# Fitting a minibinder to L-xylulose reductase

A phenylalanine projects from a helix of the target, L-xylulose reductase, placing an aromatic ring in a site rich in valine, isoleucine and leucine. A 91-residue minibinder is modelled against this surface. Every structure and outcome here is computed, and none has been measured.

Target sequence: MLFNNNYLYRIFEVNVRAVIQVSQIFARGIISRDASGVIVNISSQASLVALNKHVNYCASKAALDSVTRSMAMELGPKKIRVNACNPTVVMTELGRKAWGDPKTGGPVLSRIPLGRFAEIEDVTNVVLFLLSDKSAMMNGAILPIDGGFTITGV

Starting binder: MDLDVADELAEDGDWRIEEEIDEDAAEPYSELFAIIRELVREIPPDPDRRLNILRVRSDDGPVLLAILTFRDPRGRDALVITTRPVDDDDR

Folding the sequences together gives this model.
């Protein structure tokens, strides 16, 4: 079936509603103490491009990017910065099993200008930067960690 | 200061925590949250650090949440959150 929407509500529950509710609780605690805070959402390259057979996942991650911007706008005056990072394929143990075969991973890999999938450290380094004072003027950013995947036209 | 987001999530609503998964367990979930587990290794020591890996039920079924909170040395609170749907055996 084209545009299969199985699990649409469940994926939005997990990728959107859960993130909003956890962030609300976290932010209320900071605001009540007149403190400051930083939030990093783990989004995906899927928020920025179409991926075959993944319409619901892509939609949910695009919604998470929108949530990131709205929270950044509303929580900024409360001394809370909110940003997202958007990884490509990350080569965890599961990622290597899923994408390590050239027949499965090769088509995606060929579209990444840096010529490799991300490693866990490629993501954690960005997350730590977004959590640090070195990114103090970044708020509402949607930051790809994708080796150039999402900016490739053809 | 209250960094116990998991307890408040249960109190706020329509989420029921079915299980809290041990952050040190060598179980199937460790690969699902590899990024946040690596972050725990990389952040400075913090007695207020919390990593909660939760299986919660909502009206639309169970979800997995990994909620990392900590306070940096300057007193700023940090949140990193990631989520995954639960894969049902019977689909």
């Amino acid at each position: 079936m084209l545009f299969n929407n199985n699990y649409l509500y469940r994926i939005f529950e997990v990728n959107v509603r859960a993130v909003i509710q956890v962030s609300q609780i976290f932010a209320r605690g900071i605001i009540s103490r007149d403190a400051s805070g930083v939030i990093v959402n783990i989004s995906s390259q899927a928020s920025l491009v179409a991926l075959n057979k993944h319409v619901n996942y892509c939609a949910s991650k695009a919604a998470l990017d929108s949530v990131t911007r709205s929270m950044a706008m509303e929580l900024g005056p409360k001394k809370i910065r909110v940003n997202a990072c958007n990884p490509t394929v990350v080569m965890t143990e599961l990622g290597r099993k899923a994408w390590g075969d050239p027949k499965t991973g090769g088509p995606v890999l060929s579209r990444i200008p840096l010529g490799r999938f991300a490693e866990i450290e490629d993501v954690t380094n960005v997350v730590l930067f977004l959590l640090s004072d070195k990114s103090a003027m970044m708020n509402g950013a949607i930051l790809p960690i994708d080796g150039g995947f999402t900016i490739t036209g053809v | 200061m209250d960094l116990d987001v998991a307890d408040e999530l249960a109190e706020d609503g329509d989420w029921r925590i079915e299980e809290e998964i041990d952050e040190d367990a060598a179980e199937p979930y460790s690969e699902l949250f590899a990024i946040i587990r690596e972050l725990v290794r990389e952040i400075p020591p913090d007695p207020d650090r919390r990593l909660n890996i939760l299986r919660v039920r909502s009206d639309d079924g169970p979800v997995l949440l990994a909620i990392l909170t900590f306070r940096d040395p300057r007193g700023r609170d940090a949140l990193v959150i990631t989520t995954r749907p639960v894969d049902d055996d019977d689909r």

Binder Val5, Thr69, Asp77 and Leu79 surround that ring, target Phe26. The binder's helix 1 lies against target Val22 and Ile25, its helix 3 reaches from target Leu94 to Leu128, and its strand 4 pairs with the target backbone at Val38 and Val40. Each mutant carries substitutions in the binder and is compared with the working design, the best sequence so far.

## Helix 1 and the rim

What is the expected binding outcome of Asp12Thr?

Prediction: Probably improved binding. In helix 1, binder Asp12 forms a salt bridge with target Arg28, whereas threonine only grazes target Gln21 and Ile25. Nearby, binder Asp14 gains packing against target Arg17 and a hydrogen bond to Gln21. Removing a charge from this acidic stretch may let Asp14 settle well enough to outweigh the lost bridge. Thr12 is carried forward.

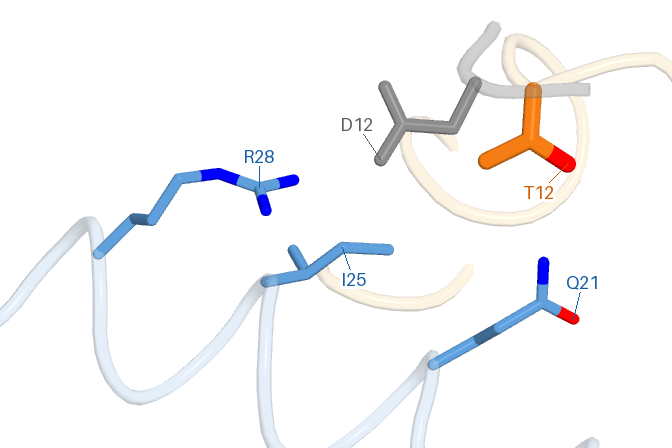
Asp12Thr is shown with the old side chain in gray, the new one in orange, and target Gln21, Ile25 and Arg28 in blue. The close-ups each come from a single predicted structure, whose polar contacts are dashed; a bond that most other predictions lack is treated as absent in the text.

Does binding survive Pro28Arg/Leu32Gly/Val86Ile intact?

Prediction: Yes, and it is expected to improve. In helix 2, binder Arg28 brushes target Leu94, where proline had no lasting contact. In helix 3, Gly32 gives up leucine's packing on that same residue, while neighbouring Glu31 gains contact with target Val90 and Thr92. Binder loop residue Ile86 makes a backbone hydrogen bond to target Arg10. Helix 3 may now sit more comfortably, but no single substitution can take the credit. All three enter the working design.

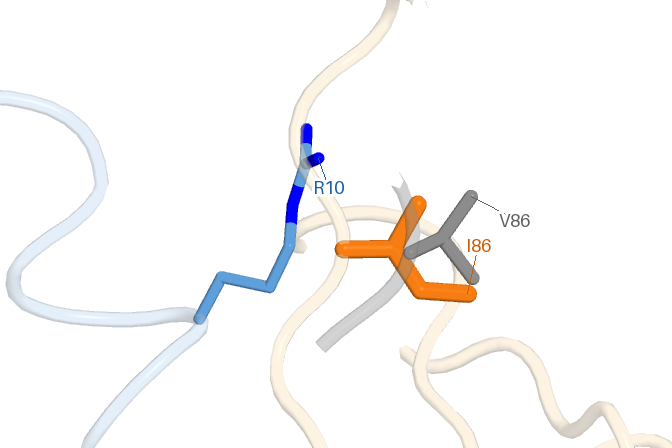
Val86Ile is shown beside target Arg10.

## Helix 3 and the strands

After Glu8Arg/Gly32His/Ile81Thr, how well does this binder bind?

Prediction: Probably less well than before. In helix 1, binder Arg8 rests on target Ile25 as glutamate did. Binder His32 reaches target Ile42 from a position that had no stable contact. In strand 4, Thr81 keeps the backbone pairing but trades isoleucine's packing on target Val19 and Val22 for a hydrogen bond to Asn41. Added bulk at 32 or lost hydrophobic contact at 81 could be responsible, and this mutant cannot separate them. It is set aside.

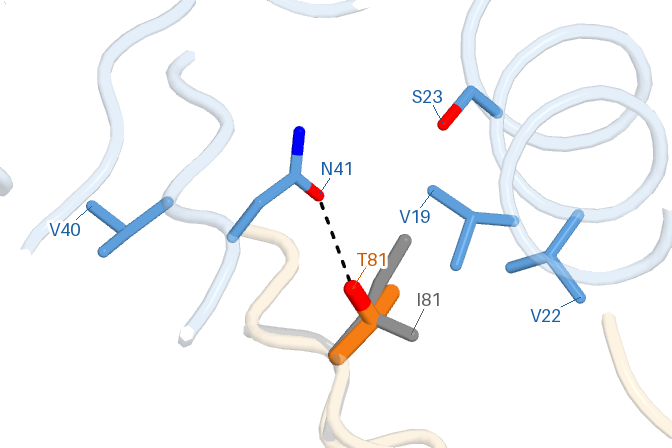
Ile81Thr is shown among target Val19, Val22, Ser23, Val40 and Asn41.

A colleague thinks Ser30Ala binds more poorly than the working design. Does the model agree?

Prediction: No, modelled binding is comparable. Binder position 30 lies in the loop before helix 3, and serine and alanine both merely skim target Leu94. The hydroxyl apparently contributes little. The working design keeps Ser30.

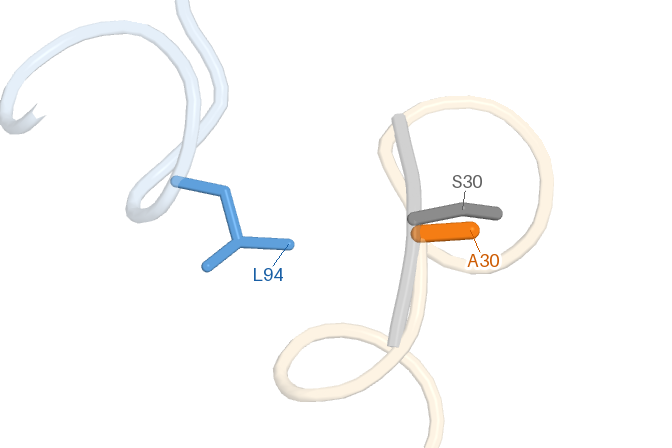
Ser30Ala is shown beside target Leu94.

Does Leu65Asp help, hurt or make no difference?

Prediction: It hurts predicted binding badly. In strand 3, binder Leu65 lightly touches target Ala18 and Val22, while aspartate makes no lasting contact. Binder Val5 also loses target Val22, and binder Asp14 loses its hydrogen bond to target Gln21. Gains elsewhere, including a salt bridge from binder Glu8 to target Arg28, do not compensate. Leucine probably supports the hydrophobic packing behind the interface, where a carboxylate would be costly to bury. Leu65 stays.

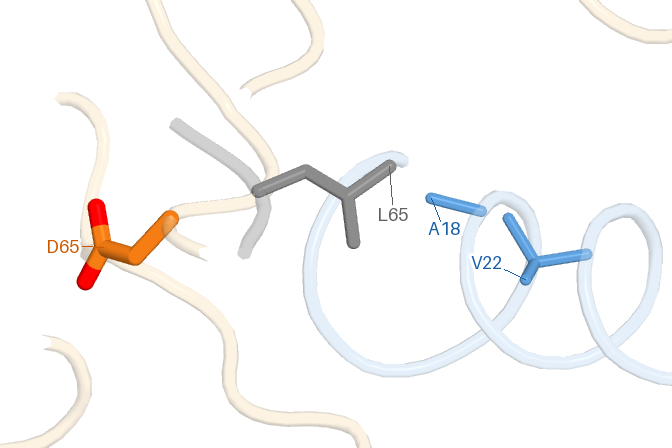
Leu65Asp is shown with target Ala18 and Val22.

If Ile35Lys were built, would it beat the working design?

Prediction: Probably not; it would fall far short. Both side chains reach from helix 3 to target Val123, but lysine brings a charge to a nonpolar patch, and the likely cost is stripping water from its amino group. Binder Glu31 also shifts from target Val90 and Thr92 to Leu94, suggesting a disturbed helix. A contact can persist even when its chemistry is a poor match. Ile35 stays.

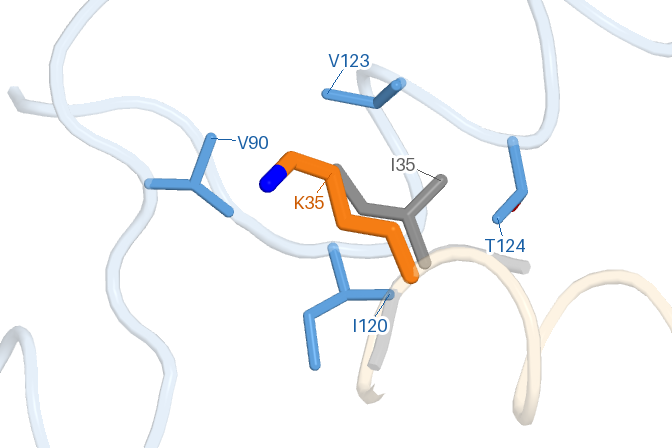
Ile35Lys is shown with target Val90, Ile120, Val123 and Thr124.

## Loops and helix faces

What binding outcome should we expect from Gly61Lys/Arg84Lys/Asp88Glu?

Prediction: Probably unchanged binding. In the binder's loops, Lys61 lies against target Arg10, which glycine only grazed, while Glu88 loses aspartate's salt bridge to that arginine. At the end of strand 4, Lys84 drops a faint contact with target Val14. The gains and losses may cancel, or these peripheral contacts may be worth little. None of the substitutions is kept.

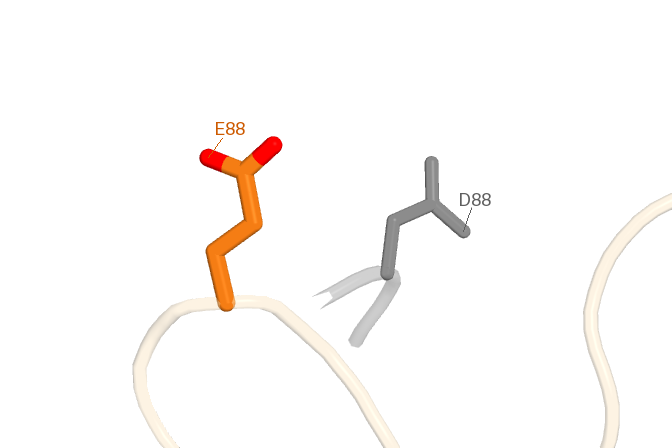
Asp88Glu is shown with the old binder laid onto the new pose and no target residue close enough to draw.

Is binding preserved with Glu8Arg/Asp46Ser/Ile81Thr?

Prediction: Yes, it is computed to stay about the same. Binder Arg8 again keeps the contact with target Ile25, and loop position 46 has no steady partner with either side chain. Binder Thr81 again exchanges packing on target Val19 and Val22 for a hydrogen bond to Asn41.

The earlier mutant sharing Glu8Arg/Ile81Thr fared worse, so Gly32His becomes the likelier cause of that loss, although a compensating effect of Ser46 cannot be excluded. The working design is unchanged.

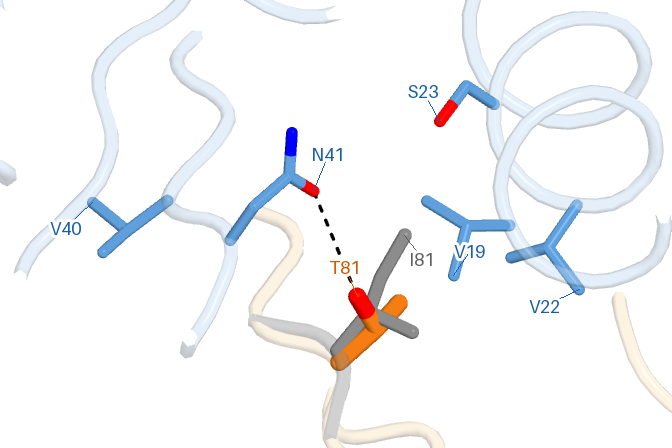
Ile81Thr in this mutant is shown with target Val19, Val22, Ser23, Val40 and Asn41.

How well does the binder bind after Glu31Ala?

Prediction: Probably about as well as before. In helix 3, binder Glu31 lies against target Val90 and Thr92, and alanine retains only Val90. Neither the charge nor the longer reach seems necessary. With nothing gained, Glu31 remains.

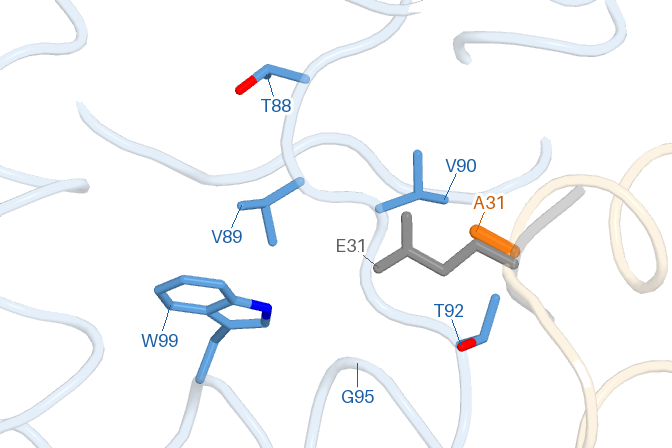
Glu31Ala is shown with target residues including Val90, Thr92 and Trp99.

A colleague expects Glu8Gln/Glu42Leu/Ala78Val to bind more poorly than the working design. Is that so?

Prediction: No, it is predicted to bind more strongly. In helix 3, binder Glu42 hydrogen-bonds to target Thr124 and touches Leu128, whereas leucine packs against both. In strand 4, Val78 rests on target Leu131, where alanine only brushed Phe26, Val38 and Leu131. Binder Gln8 preserves the contact with target Ile25.

Fuller nonpolar coverage of the target helix bearing Leu128 and Leu131 is a plausible explanation, though the substitutions are not tested separately. All three are carried forward.

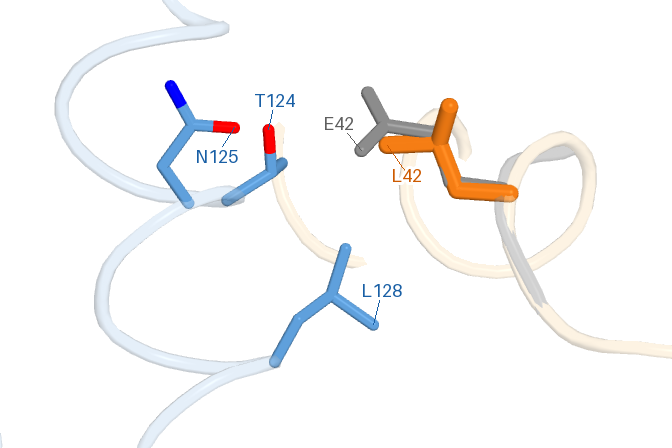
Glu42Leu is shown against target Thr124, Asn125 and Leu128.

How does Met1Asp/Gly61Glu/Pro62Trp rate: helpful, harmful or neutral?

Prediction: Neutral for modelled binding. At the binder's N-terminus, Asp1 loses methionine's glancing contact with target Arg33. Binder Glu61 packs against target Arg10 and Val14, where glycine only skimmed Arg10. In strand 3, Trp62 grazes target Val14 in place of Arg10, so its large ring finds little to cover. Elsewhere, binder Asp14 loses its salt bridge to target Arg17, perhaps offsetting the new packing. The mutant is not kept.

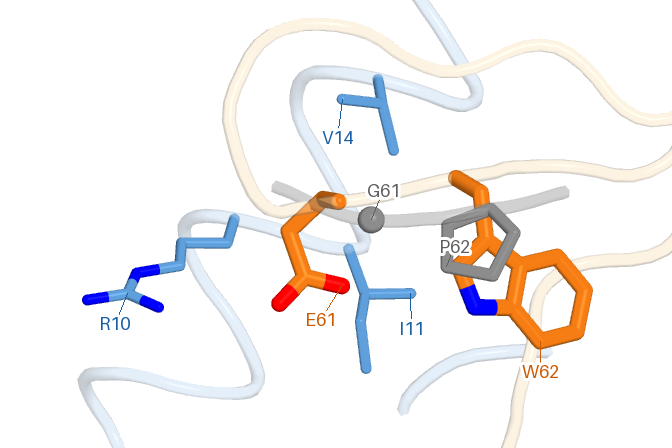
Gly61Glu/Pro62Trp is shown with target Arg10, Ile11 and Val14.

## The paired strand and its flanks

Assuming Gln8Val/Glu27Asn/Ile81Met were made, would it outperform the working design?

Prediction: Probably not; it would fall well behind. Binder Val8 still touches target Ile25. In helix 2, Asn27 removes a like-charge approach to target Glu93 and brushes Leu94. Binder Met81 keeps both the backbone pairing and the packing on target Val19 and Val22. Farther off, binder Val63 and Asp88 lose their hold on target Arg10, and binder Asp87 leaves target Tyr7.

These contacts do not readily explain so large a drop. Methionine lacks the strand-favoring beta branch shared by isoleucine and threonine, but its role is not isolated. The working design stands.

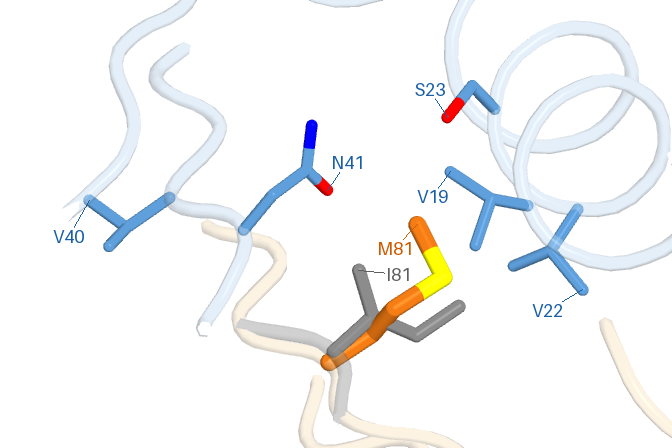
Ile81Met is shown among target Val19, Val22, Ser23, Val40 and Asn41.

What is the expected effect of Val63Thr/Arg76Pro/Asp77Glu on binding?

Prediction: Probably greatly diminished binding. In strand 4, binder Arg76 forms a salt bridge with target Asp133 and a hydrogen bond to the backbone of Leu131. Proline loses both and lies against target Gly37 and Val38. Binder Glu77 preserves aspartate's contacts, including the salt bridge to target Arg33, while Thr63 in strand 3 keeps target Val14 but loses Arg10. Proline, which also constrains a strand's backbone, is the leading suspect, though the others may contribute. None is kept.

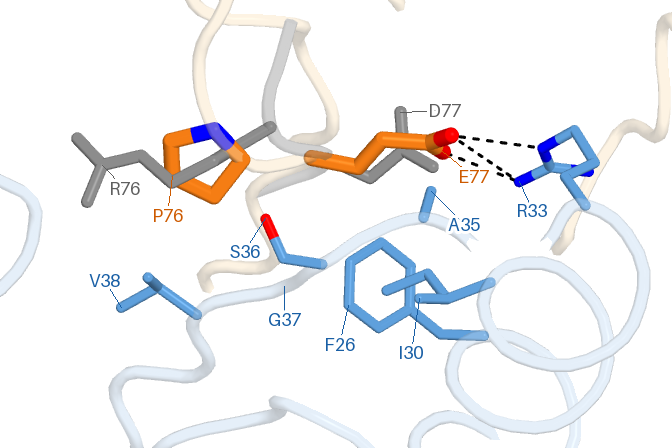
Arg76Pro/Asp77Glu is shown with target residues including Phe26, Arg33, Ser36, Gly37 and Val38.

Does binding come through Trp15Met intact?

Prediction: No, it is expected to weaken. In the loop after helix 1, binder Trp15 lies against target Glu13 and Ala18 and hydrogen-bonds to Gln21. Methionine touches target Arg17 and Ala18 but lacks that bond, and binder Leu9 loses target Val22. The indole probably suits this partly polar spot because it combines a broad surface with a hydrogen-bond donor. Trp15 stays.

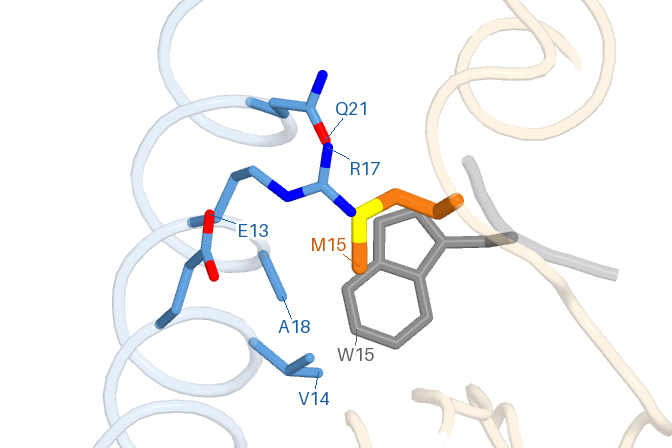
Trp15Met is shown with target Glu13, Val14, Arg17, Ala18 and Gln21.

After Asp2Pro/Ser30Thr/Glu31Ile, how well does the binder bind?

Prediction: Probably far less well than before. Near the N-terminus, binder Pro2 loses a faint contact with target Arg33. Binder Thr30 skims target Leu94 as serine did, and binder Ile31 keeps target Val90 but loses Thr92. The salt bridge from binder Asp88 to target Arg10 also disappears.

Earlier mutants tolerate the loss of the Thr92 contact or that bridge, so the contacts explain little. Branched side chains at the start of helix 3, or the new proline, might strain the binder's backbone. The mutant is set aside.

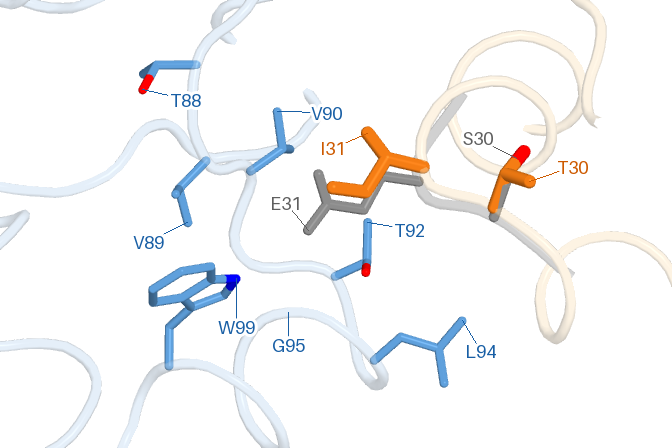
Ser30Thr/Glu31Ile is shown with target residues including Val90, Thr92, Leu94 and Trp99.

## The whole interface

The best design overall is Glu8Gln/Asp12Thr/Pro28Arg/Leu32Gly/Glu42Leu/Ala78Val/Val86Ile. It is predicted to bind far better than the starting binder, and its interface is modelled with confidence.

Final binder: MDLDVADQLAETGDWRIEEEIDEDAAERYSEGFAIIRELVRLIPPDPDRRLNILRVRSDDGPVLLAILTFRDPRGRDVLVITTRPIDDDDR

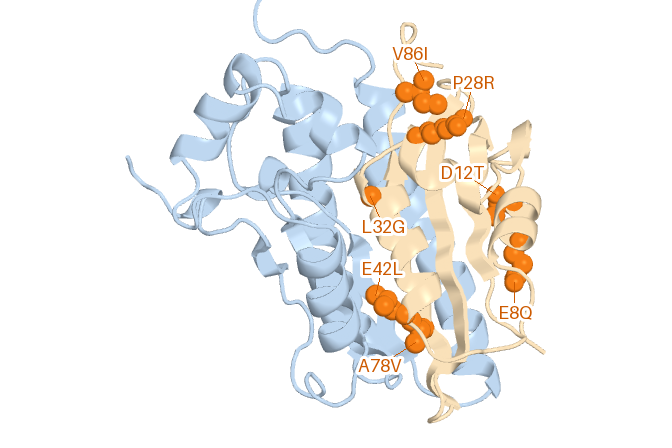
The final complex is shown with the target in pale blue, the binder in pale orange, and side chains that differ from the start as orange spheres.

## What this target wants

The predictions favor a binder whose strand 4 pairs, through residues 77, 79 and 81, with the target backbone from Ser36 to Ile42, while binder Val5 and Leu79 cover target Val22 and Phe26. At binder position 81, isoleucine serves and threonine appears tolerated.

Around that strand they favor nonpolar side chains: binder Leu65 near target Ala18 and Val22, binder Ile35 on target Val123, and, as part of a joint change, binder Leu42 and Val78 on target Leu128 and Leu131. Toward the edges they favor threonine over aspartate at binder position 12, tryptophan at 15, and probably a small residue at 32 and an arginine at 76 facing target Asp133. Binder positions 30 and 31 each accept alanine.

The clearest thing to avoid is charge in the hydrophobic region, as with lysine at binder position 35 or aspartate at 65. More tentatively, because they appear only in combinations, the predictions disfavor histidine at 32, proline at 2 or 76, methionine at 81, and beta-branched residues at 30 and 31.